Scientist: The target is a cupin type-2 domain-containing protein from Alphaproteobacteria: MIGIAEIAPNVSIGRHTHPGPESGYLIEGGFELLIDGEAPRMLKAGDSYKVPPRTVHDAKTGPEGAKVIATYVVEKGQPIASPAK

The starting nanobody, numbered sequentially along its chain, is: QVQLVESGGGLVQAGGSLKVSCAASGRISSKITLAWFRQAPGKEREFVSGITHNLVRIYADSVKGRFTISRDNTKNTVSLQMDSLKPEDTAVYYCAAVQEGAYFLMLEGDYDYWGQGTQVTVSS

Predicted structure:
Amino acid sequence: MIGIAEIAPNVSIGRHTHPGPESGYLIEGGFELLIDGEAPRMLKAGDSYKVPPRTVHDAKTGPEGAKVIATYVVEKGQPIASPAK
Amino acid sequence: QVQLVESGGGLVQAGGSLKVSCAASGRISSKITLAWFRQAPGKEREFVSGITHNLVRIYADSVKGRFTISRDNTKNTVSLQMDSLKPEDTAVYYCAAVQEGAYFLMLEGDYDYWGQGTQVTVSS
């Protein structure tokens, strides 16, 4: 499943998980990628990233916001995302 | 507790434009996420676009660059501007909502409230 996200400036998407892996590519702007168990990464246009299955993560945009193309491996009967603490 | 009513569907020629709107009423969270799904005859209902309260906009790849989602929080409405329409965009378009969403919510099961749908027909 492929989606295009347009994220406003200075926004936290919120901590969540996916049942399958996520692969993403920043088209525009940037965000801080926060994957539990990993150091924060600052990403900008042209950067790519991966999030392992069922791994809690968040993204926080800066003043430019972000435009992202992301690919998810979905599981039938499972939500694509679940909130996490 | 949330009611969703779609409007603006109709018949349009390929290459044309159409705007569908959805009014949400009832007990509405300030963090409501609103989305559009569509279902063509003989196909599964599929995600088209969604918008969170903090303006994360999500588009399915098939509508990228052609469709634009917007919302008016004062009126609790969500609209979908559909440009460069193709015959394969012909479907019933459904408004959907979830009260506490701020994620990439692209699946039917992510949404709790549904409208009755509005027909969009794109002729060649």

Colleague: All structures and binding outcomes here are computed predictions, with no measurements behind them.

Scientist: The first design is Tyr59Gly/Tyr103Thr/Leu105Thr/Leu107His. Binder Tyr59 pairs backbones with target Ile4 and rests on Glu6. In CDR3, Tyr103 meets target Gly14 and His16, Leu105 grazes Ile80, and Leu107 covers Met1 and Ile80. Could these swaps cost the binder some grip?

Colleague: Yes, the predicted grip loosens greatly, and no reliable bound arrangement emerges. Shedding so much nonpolar surface may be why. The starting design remains the incumbent.

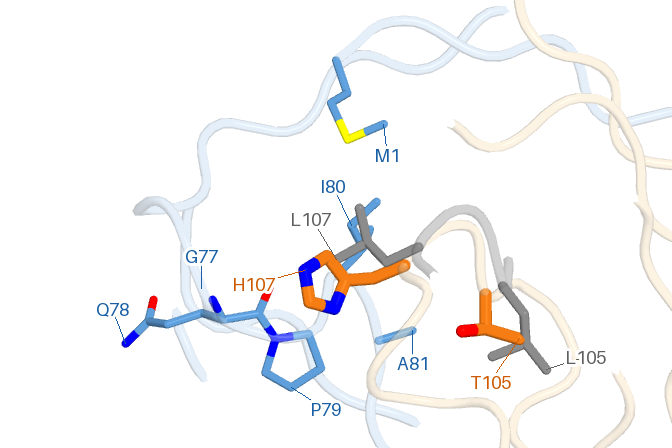
Leu107His/Leu105Thr near target Met1 and Ile80, with old side chains gray, new ones orange and target residues blue. These views use one predicted model apiece and draw its polar contacts as dashes; the discussion ignores those that don't recur across predictions.

Scientist: Binder Arg57 forms a backbone hydrogen bond with target Glu6, and Asp110 brushes target Pro79 and Ile80. Is Arg57Lys/Asp110Ala bad news?

Colleague: Yes, predicted binding suffers. Lys57 keeps the bond and Ala110 still brushes Ile80, but binder Asp61 loses target Ile2, and binder Phe104 loses target Ala5. The binder may sit differently, though neither swap can be singled out.

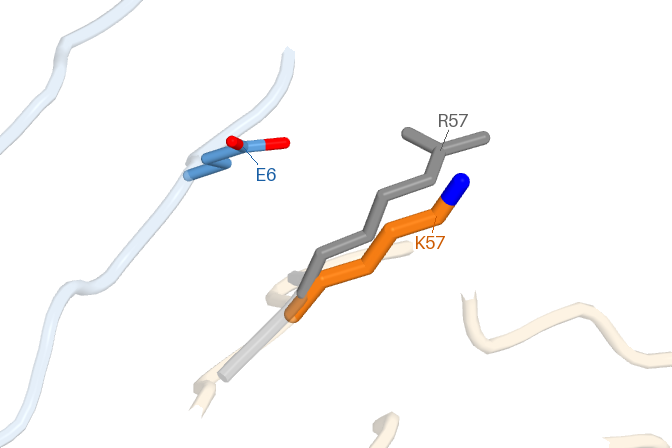
Arg57Lys beside target Glu6.

Scientist: Binder Ala102 has no steady partner, while Phe104 lies against target Ala5 and Tyr72. Should Ala102Leu/Tyr103Phe/Phe104Leu/Leu107Phe keep, gain or lose binding?

Colleague: It is expected to lose a great deal, and its placement is uncertain. All the new side chains are hydrophobic, which suggests that greasiness alone cannot satisfy this surface.

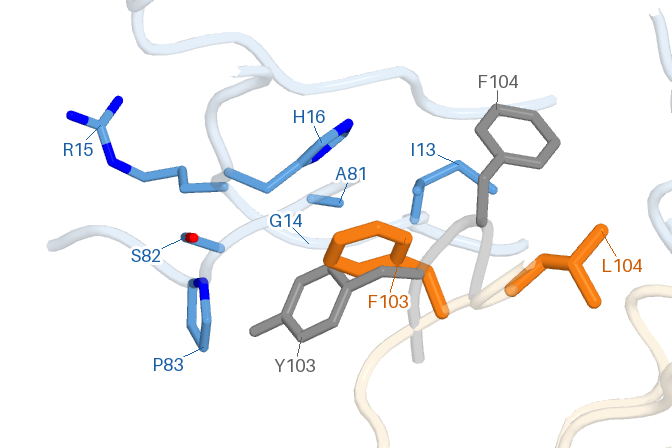
Tyr103Phe/Phe104Leu near target Gly14, His16 and Pro83.

Scientist: Binder Met106 lies along target Met1 and Gly3, and Arg57 pairs with target Glu6. Tell me whether Arg57Ser/Met106Ile raises, lowers or preserves binding.

Colleague: It sharply lowers predicted binding, leaving no dependable complex. Branched isoleucine may fit poorly where flexible methionine lies, or serine may support the paired strand less well.

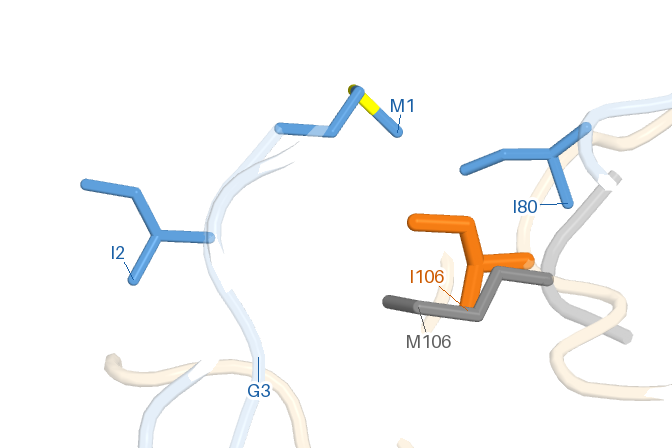
Met106Ile near target Met1, Gly3 and Ile80.

Scientist: Ala102Pro/Met106Gln replaces the unengaged alanine and that same methionine. Does it impair binding?

Colleague: Yes, modelled binding is impaired. Pro102 reaches target Ala81, Ser82 and Pro83, while Gln106 keeps target Met1 but trades Gly3 for Ile80. Binder Phe104 moves from target Tyr72 to His16. The new contacts apparently fail to compensate for a displaced loop.

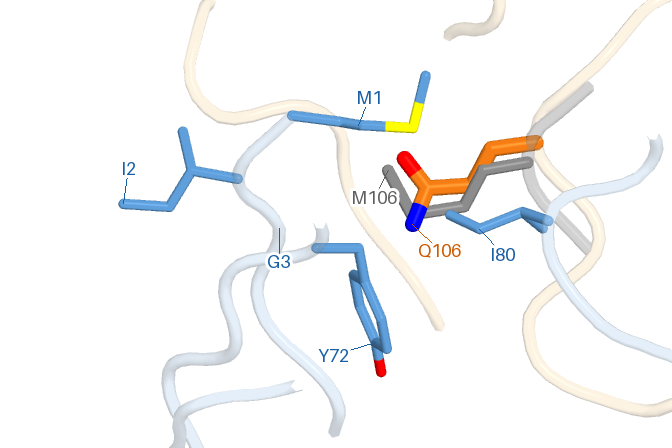
Met106Gln among target Met1, Gly3, Tyr72 and Ile80.

Scientist: Leu55Ile/Phe104Val/Leu105Pro/Leu107Phe alters binder Leu55, whose backbone bonds to target Ala8, and the CDR3 stretch facing target Tyr72 and Ile80. Could it weaken the hold?

Colleague: Yes, the predicted hold weakens. There is no trustworthy arrangement to explain it, although proline restricts the backbone and could reshape the loop.

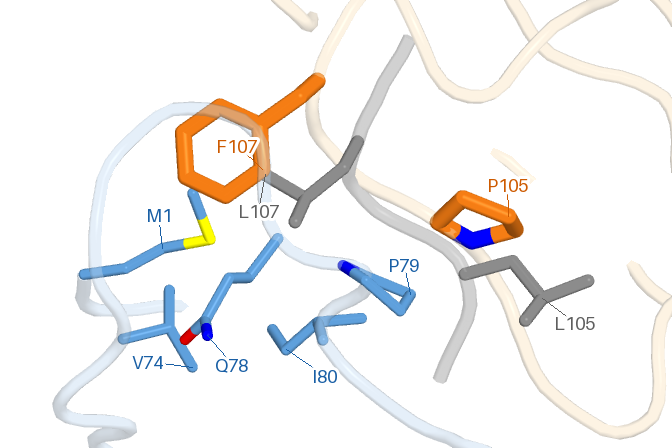
Leu107Phe/Leu105Pro near target Met1, Val74 and Ile80.

Scientist: Leu55Phe/Phe104Ser changes the leucine bonded to target Ala8 and the ring against target Ala5 and Tyr72. Bad news for binding?

Colleague: Yes, computed binding suffers. Phe55 lacks the backbone bond and only skims target Glu6 and Ala8. Ser104 scarcely reaches target His18 and Tyr72, though binder Leu107 picks up target Val74. Looser contact at both swapped positions probably outweighs that addition.

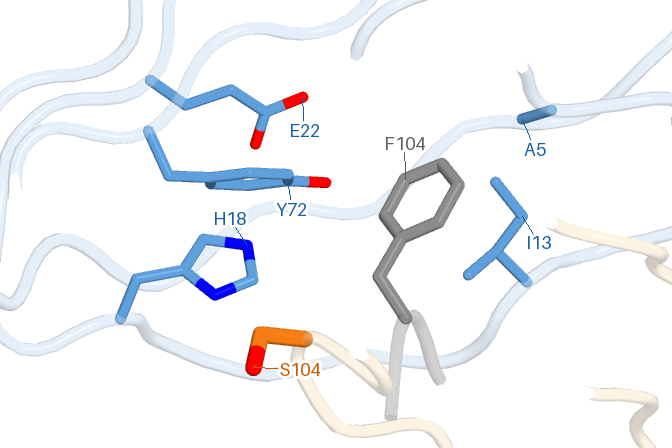
Phe104Ser near target Ala5, His18, Glu22 and Tyr72.

Scientist: Binder Asn54 touches target Val11 and hydrogen-bonds to the Ser12 backbone, while Leu105 just grazes target Ile80. Is Asn54Asp/Leu105Phe expected to keep, gain or lose binding?

Colleague: A large loss is predicted, with no settled placement. Asparagine's side chain can donate a hydrogen bond and charged aspartate's cannot, which may matter at Ser12. The bulkier Phe105 could also contribute.

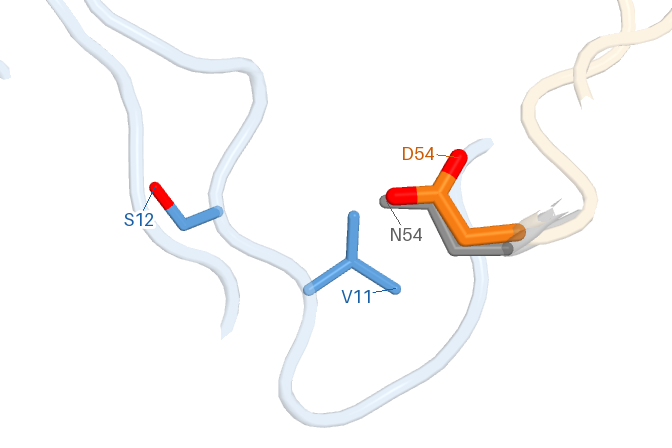
Asn54Asp beside target Val11 and Ser12.

Scientist: Binder Val56 rests on target Ile7, and Gly109 makes no lasting contact. Does Val56Ile/Gly109Ala raise, lower or preserve binding?

Colleague: It raises predicted binding and becomes the incumbent. Ile56 spans target Ile7, Val11 and Ile13, and Ala109 meets target Gln78. Binder Tyr103 and Leu107 also gain target Ala81 and Val74, respectively. Each swap adds one carbon, plausibly filling spare room without crowding, but their contributions cannot be separated.

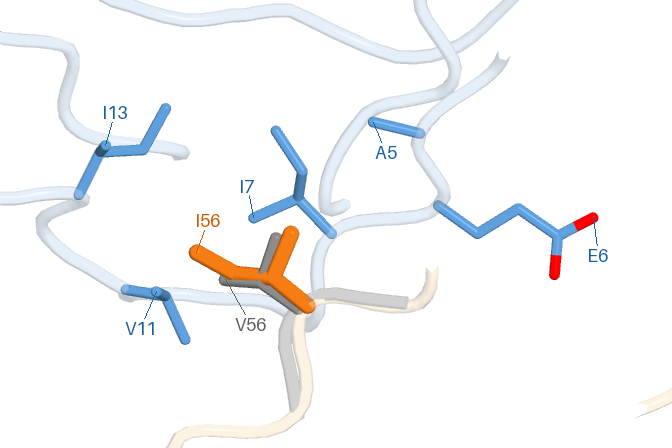
Val56Ile near target Ile7, Val11 and Ile13.

Scientist: On that background comes Asn54Ser/Tyr59Glu/Leu105Ile/Leu107Glu. Asn54 and Tyr59 bond to target Ser12 and Ile4, Leu105 skims target Ile80 and Ala81, and Leu107 covers target Met1, Val74 and Ile80. Is binding impaired?

Colleague: Yes, severely in the prediction, which finds no convincing complex. One glutamate would sit near acidic target Glu6 and the other on a nonpolar patch, both plausibly costly places for negative charge.

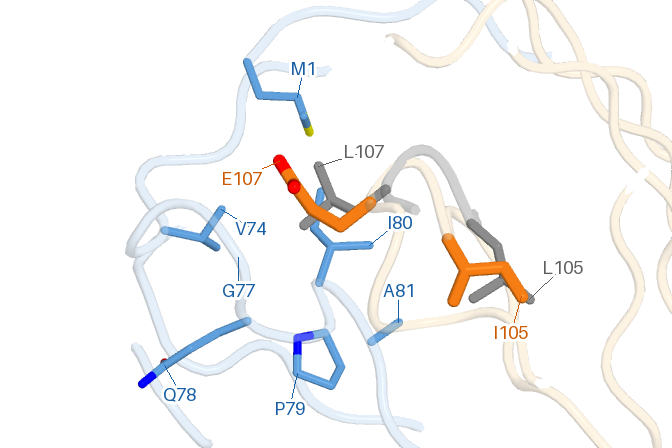
Leu107Glu/Leu105Ile near target Met1, Val74 and Ile80.

Scientist: Binder Tyr103 now contacts target Gly14, His16, Ala81 and Pro83, and Phe104 contacts target Ala5, Ala70 and Tyr72. Could Asn54Val/Tyr103Ile/Phe104Ala/Leu105Arg cost some grip?

Colleague: Yes, the modelled grip loosens greatly. Val54 loses the bond to target Ser12. Ile103 touches target Ile13 and His16, Ala104 retains only Tyr72, and Arg105 makes just glancing contact. Losing a hydrogen bond along with both rings is the likely cost.

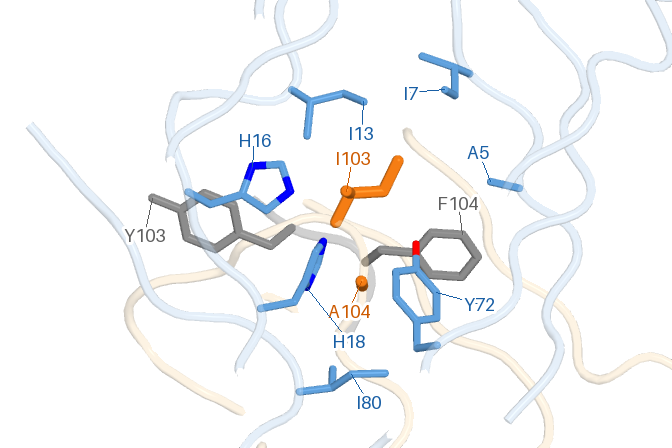
Tyr103Ile/Phe104Ala near target Ile13, His16 and Tyr72.

Scientist: Binder Ile58 lightly touches target Ile4 and Ala5, and Met106 lies over target Met1, Ile2 and Gly3. Is Ile58Val/Met106Val bad news?

Colleague: Yes, predicted binding drops. Val58 settles against Ala5, but Val106 touches target Met1 and Ile80, leaving Ile2 and Gly3 behind. Binder Tyr103 also loses target Ala81. Like glutamine, valine seems unable to reproduce methionine's fit.

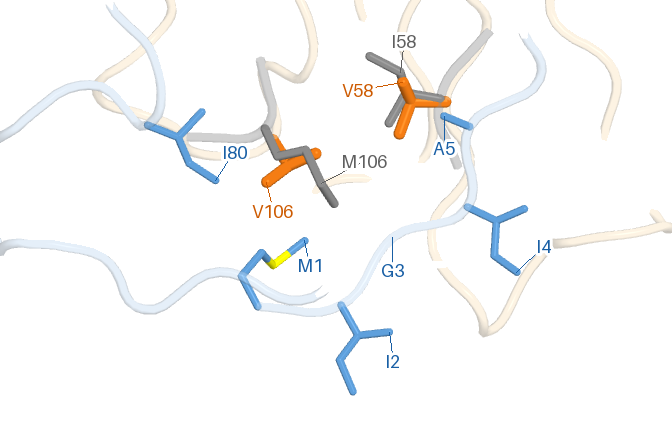
Met106Val/Ile58Val along target Met1 through Ala5, with Ile80.

Scientist: Leu55Phe/Arg57Pro/Tyr59Ile/Tyr103Lys changes the residues paired with target Ala8, Glu6 and Ile4, plus the ring on target His16. Should binding hold, rise or fall?

Colleague: It is expected to fall steeply, and the binder cannot be placed with confidence. Proline has no backbone amide hydrogen, so it could disrupt strand pairing, though the other swaps may share the blame.

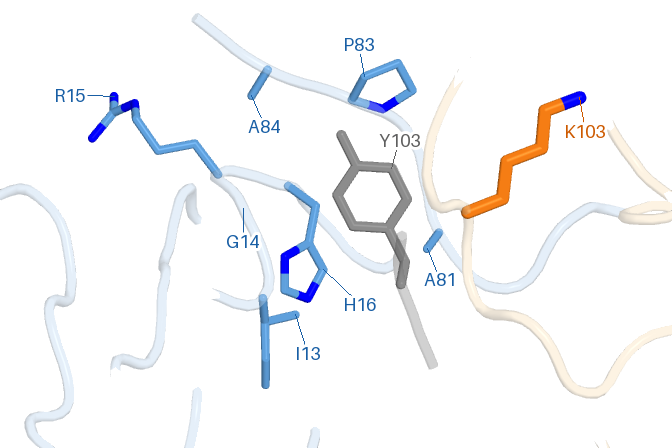
Tyr103Lys laid onto the earlier design's pose, near target Gly14, His16, Ala81 and Pro83.

Scientist: Binder Arg57 and Tyr59 both contact target Glu6, one through its backbone and one by resting against it. Say whether Arg57Lys/Tyr59Asp raises, lowers or preserves binding.

Colleague: It lowers computed binding greatly. The backbone bonds to target Glu6 and Ile4 survive, but Asp59 puts negative charge close to Glu6 in place of the ring. Repulsion and lost packing are the likely causes.

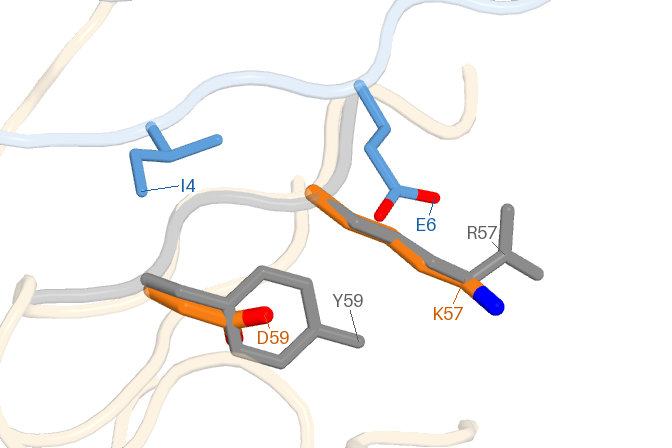
Tyr59Asp/Arg57Lys beside target Ile4 and Glu6.

Scientist: Leu55Met/Tyr59Phe changes that same tyrosine and the leucine paired with target Ala8. Does it impair binding?

Colleague: No, predicted binding improves, and both swaps join the incumbent. The backbone bonds persist, and Phe59 still rests on target Glu6. Binder Tyr103 gains target Ile13, and Phe104 gains target Ile7. The hydroxyl at 59 appears dispensable, but the unchanged local contacts don't explain the gain.

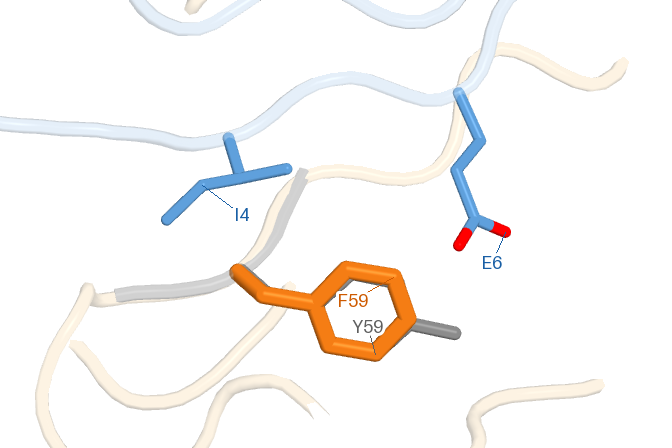
Tyr59Phe beside target Ile4 and Glu6.

Scientist: Consider Arg57Lys/Phe104Asp/Leu105Ala/Leu107Ser. Arg57 pairs with target Glu6, and Phe104 sits against target Ala5, Ile7, Ala70 and Tyr72. Leu105 skims target Ile80 and Ala81, and Leu107 covers target Val74 and Ile80. Could this loosen the grip?

Colleague: No, the predicted grip tightens, making this the incumbent. Asp104 hydrogen-bonds to target His16, His18 and Tyr72, despite the nearby negative charge of Glu22. Ser107 bonds to the target's Gln78 backbone while touching Ile80. Lys57 keeps its pairing, and Ala105 grazes Ala81.

Elsewhere, binder Glu44 forms a salt bridge with target Lys76, Ile58 meets target Gly3, and Ala102 meets target His16. Binder Met55 loses its bond to Ala8, and Tyr103 leaves Gly14 and His16. Aspartate may satisfy polar groups that phenylalanine cannot and serine scarcely reaches, but no swap earns the credit alone.

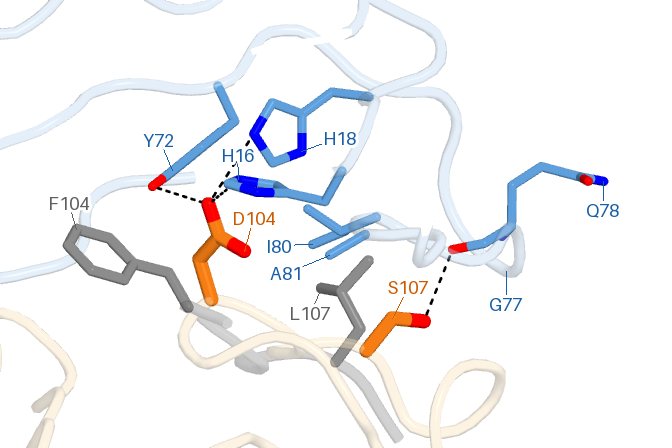
Phe104Asp/Leu107Ser near target His16, His18, Tyr72, Gln78 and Ile80.

Scientist: Binder Ile56 covers target Ile7, Val11 and Ile13, and Ser107 has that bond to target Gln78. Is Ile56Gln/Ser107Leu bad news?

Colleague: Yes, predicted binding suffers badly, with no reliable arrangement, so the incumbent stays. Glutamine brings a polar amide to a hydrophobic patch, and leucine has no hydroxyl to offer Gln78. Either could account for it.

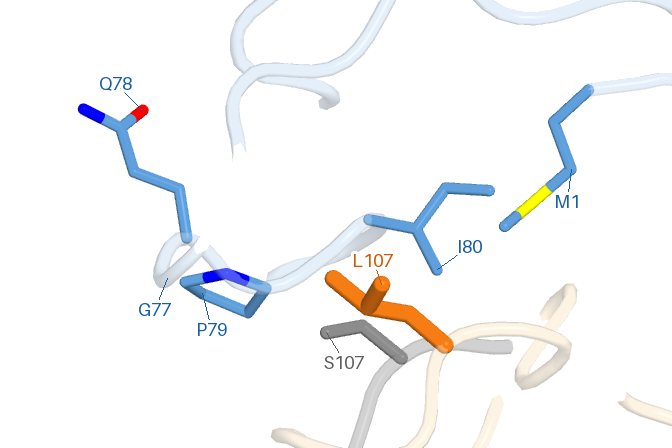
Ser107Leu near target Met1, Gln78 and Ile80.

Scientist: Which design is best overall?

Colleague: The one carrying Leu55Met/Val56Ile/Arg57Lys/Tyr59Phe/Phe104Asp/Leu105Ala/Leu107Ser/Gly109Ala. It is predicted to bind far better than the start, with a confidently modelled interface: QVQLVESGGGLVQAGGSLKVSCAASGRISSKITLAWFRQAPGKEREFVSGITHNMIKIFADSVKGRFTISRDNTKNTVSLQMDSLKPEDTAVYYCAAVQEGAYDAMSEADYDYWGQGTQVTVSS

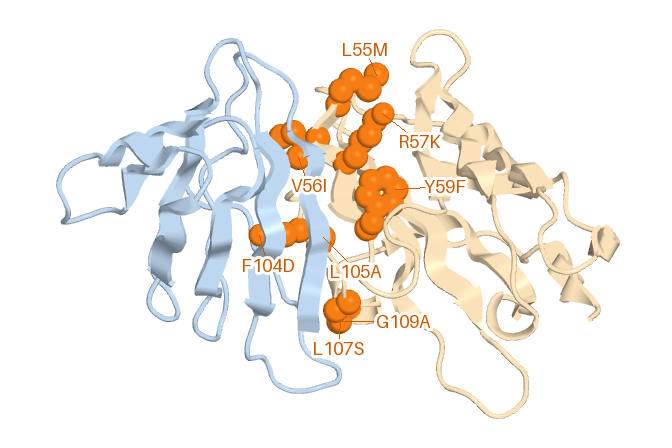
The whole final complex, with the target pale blue, the binder pale orange and side chains that differ from the start as orange spheres.

Scientist: So what does this target want from a binder?

Colleague: The predictions favor a CDR2 strand whose positions 57 and 59 pair backbones with target Glu6 and Ile4. They favor an aromatic ring at 59, isoleucine at 56 against target Ile7, Val11 and Ile13, and Asn54 bonded to target Ser12. Framework Asp61 and Lys64 rest on the target's first strand, and Glu44 pairs with target Lys76.

In CDR3, they favor Tyr103 against target Ala5 and Ile13, and flexible Met106 over target Met1, Gly3 and Tyr72. Asp104 suits the target's His16, His18 and Tyr72, while Ser107, Ala109 and Asp110 hold the target loop from Gln78 to Ala81. These preferences come from combined swaps, so they may depend on one another.

They disfavor designs with acidic residues at 54, 59 or 107, proline in the paired strand, glutamine at 56, or branched replacements for Met106. Polar side chains look most useful where the target offers hydrogen-bond partners within reach.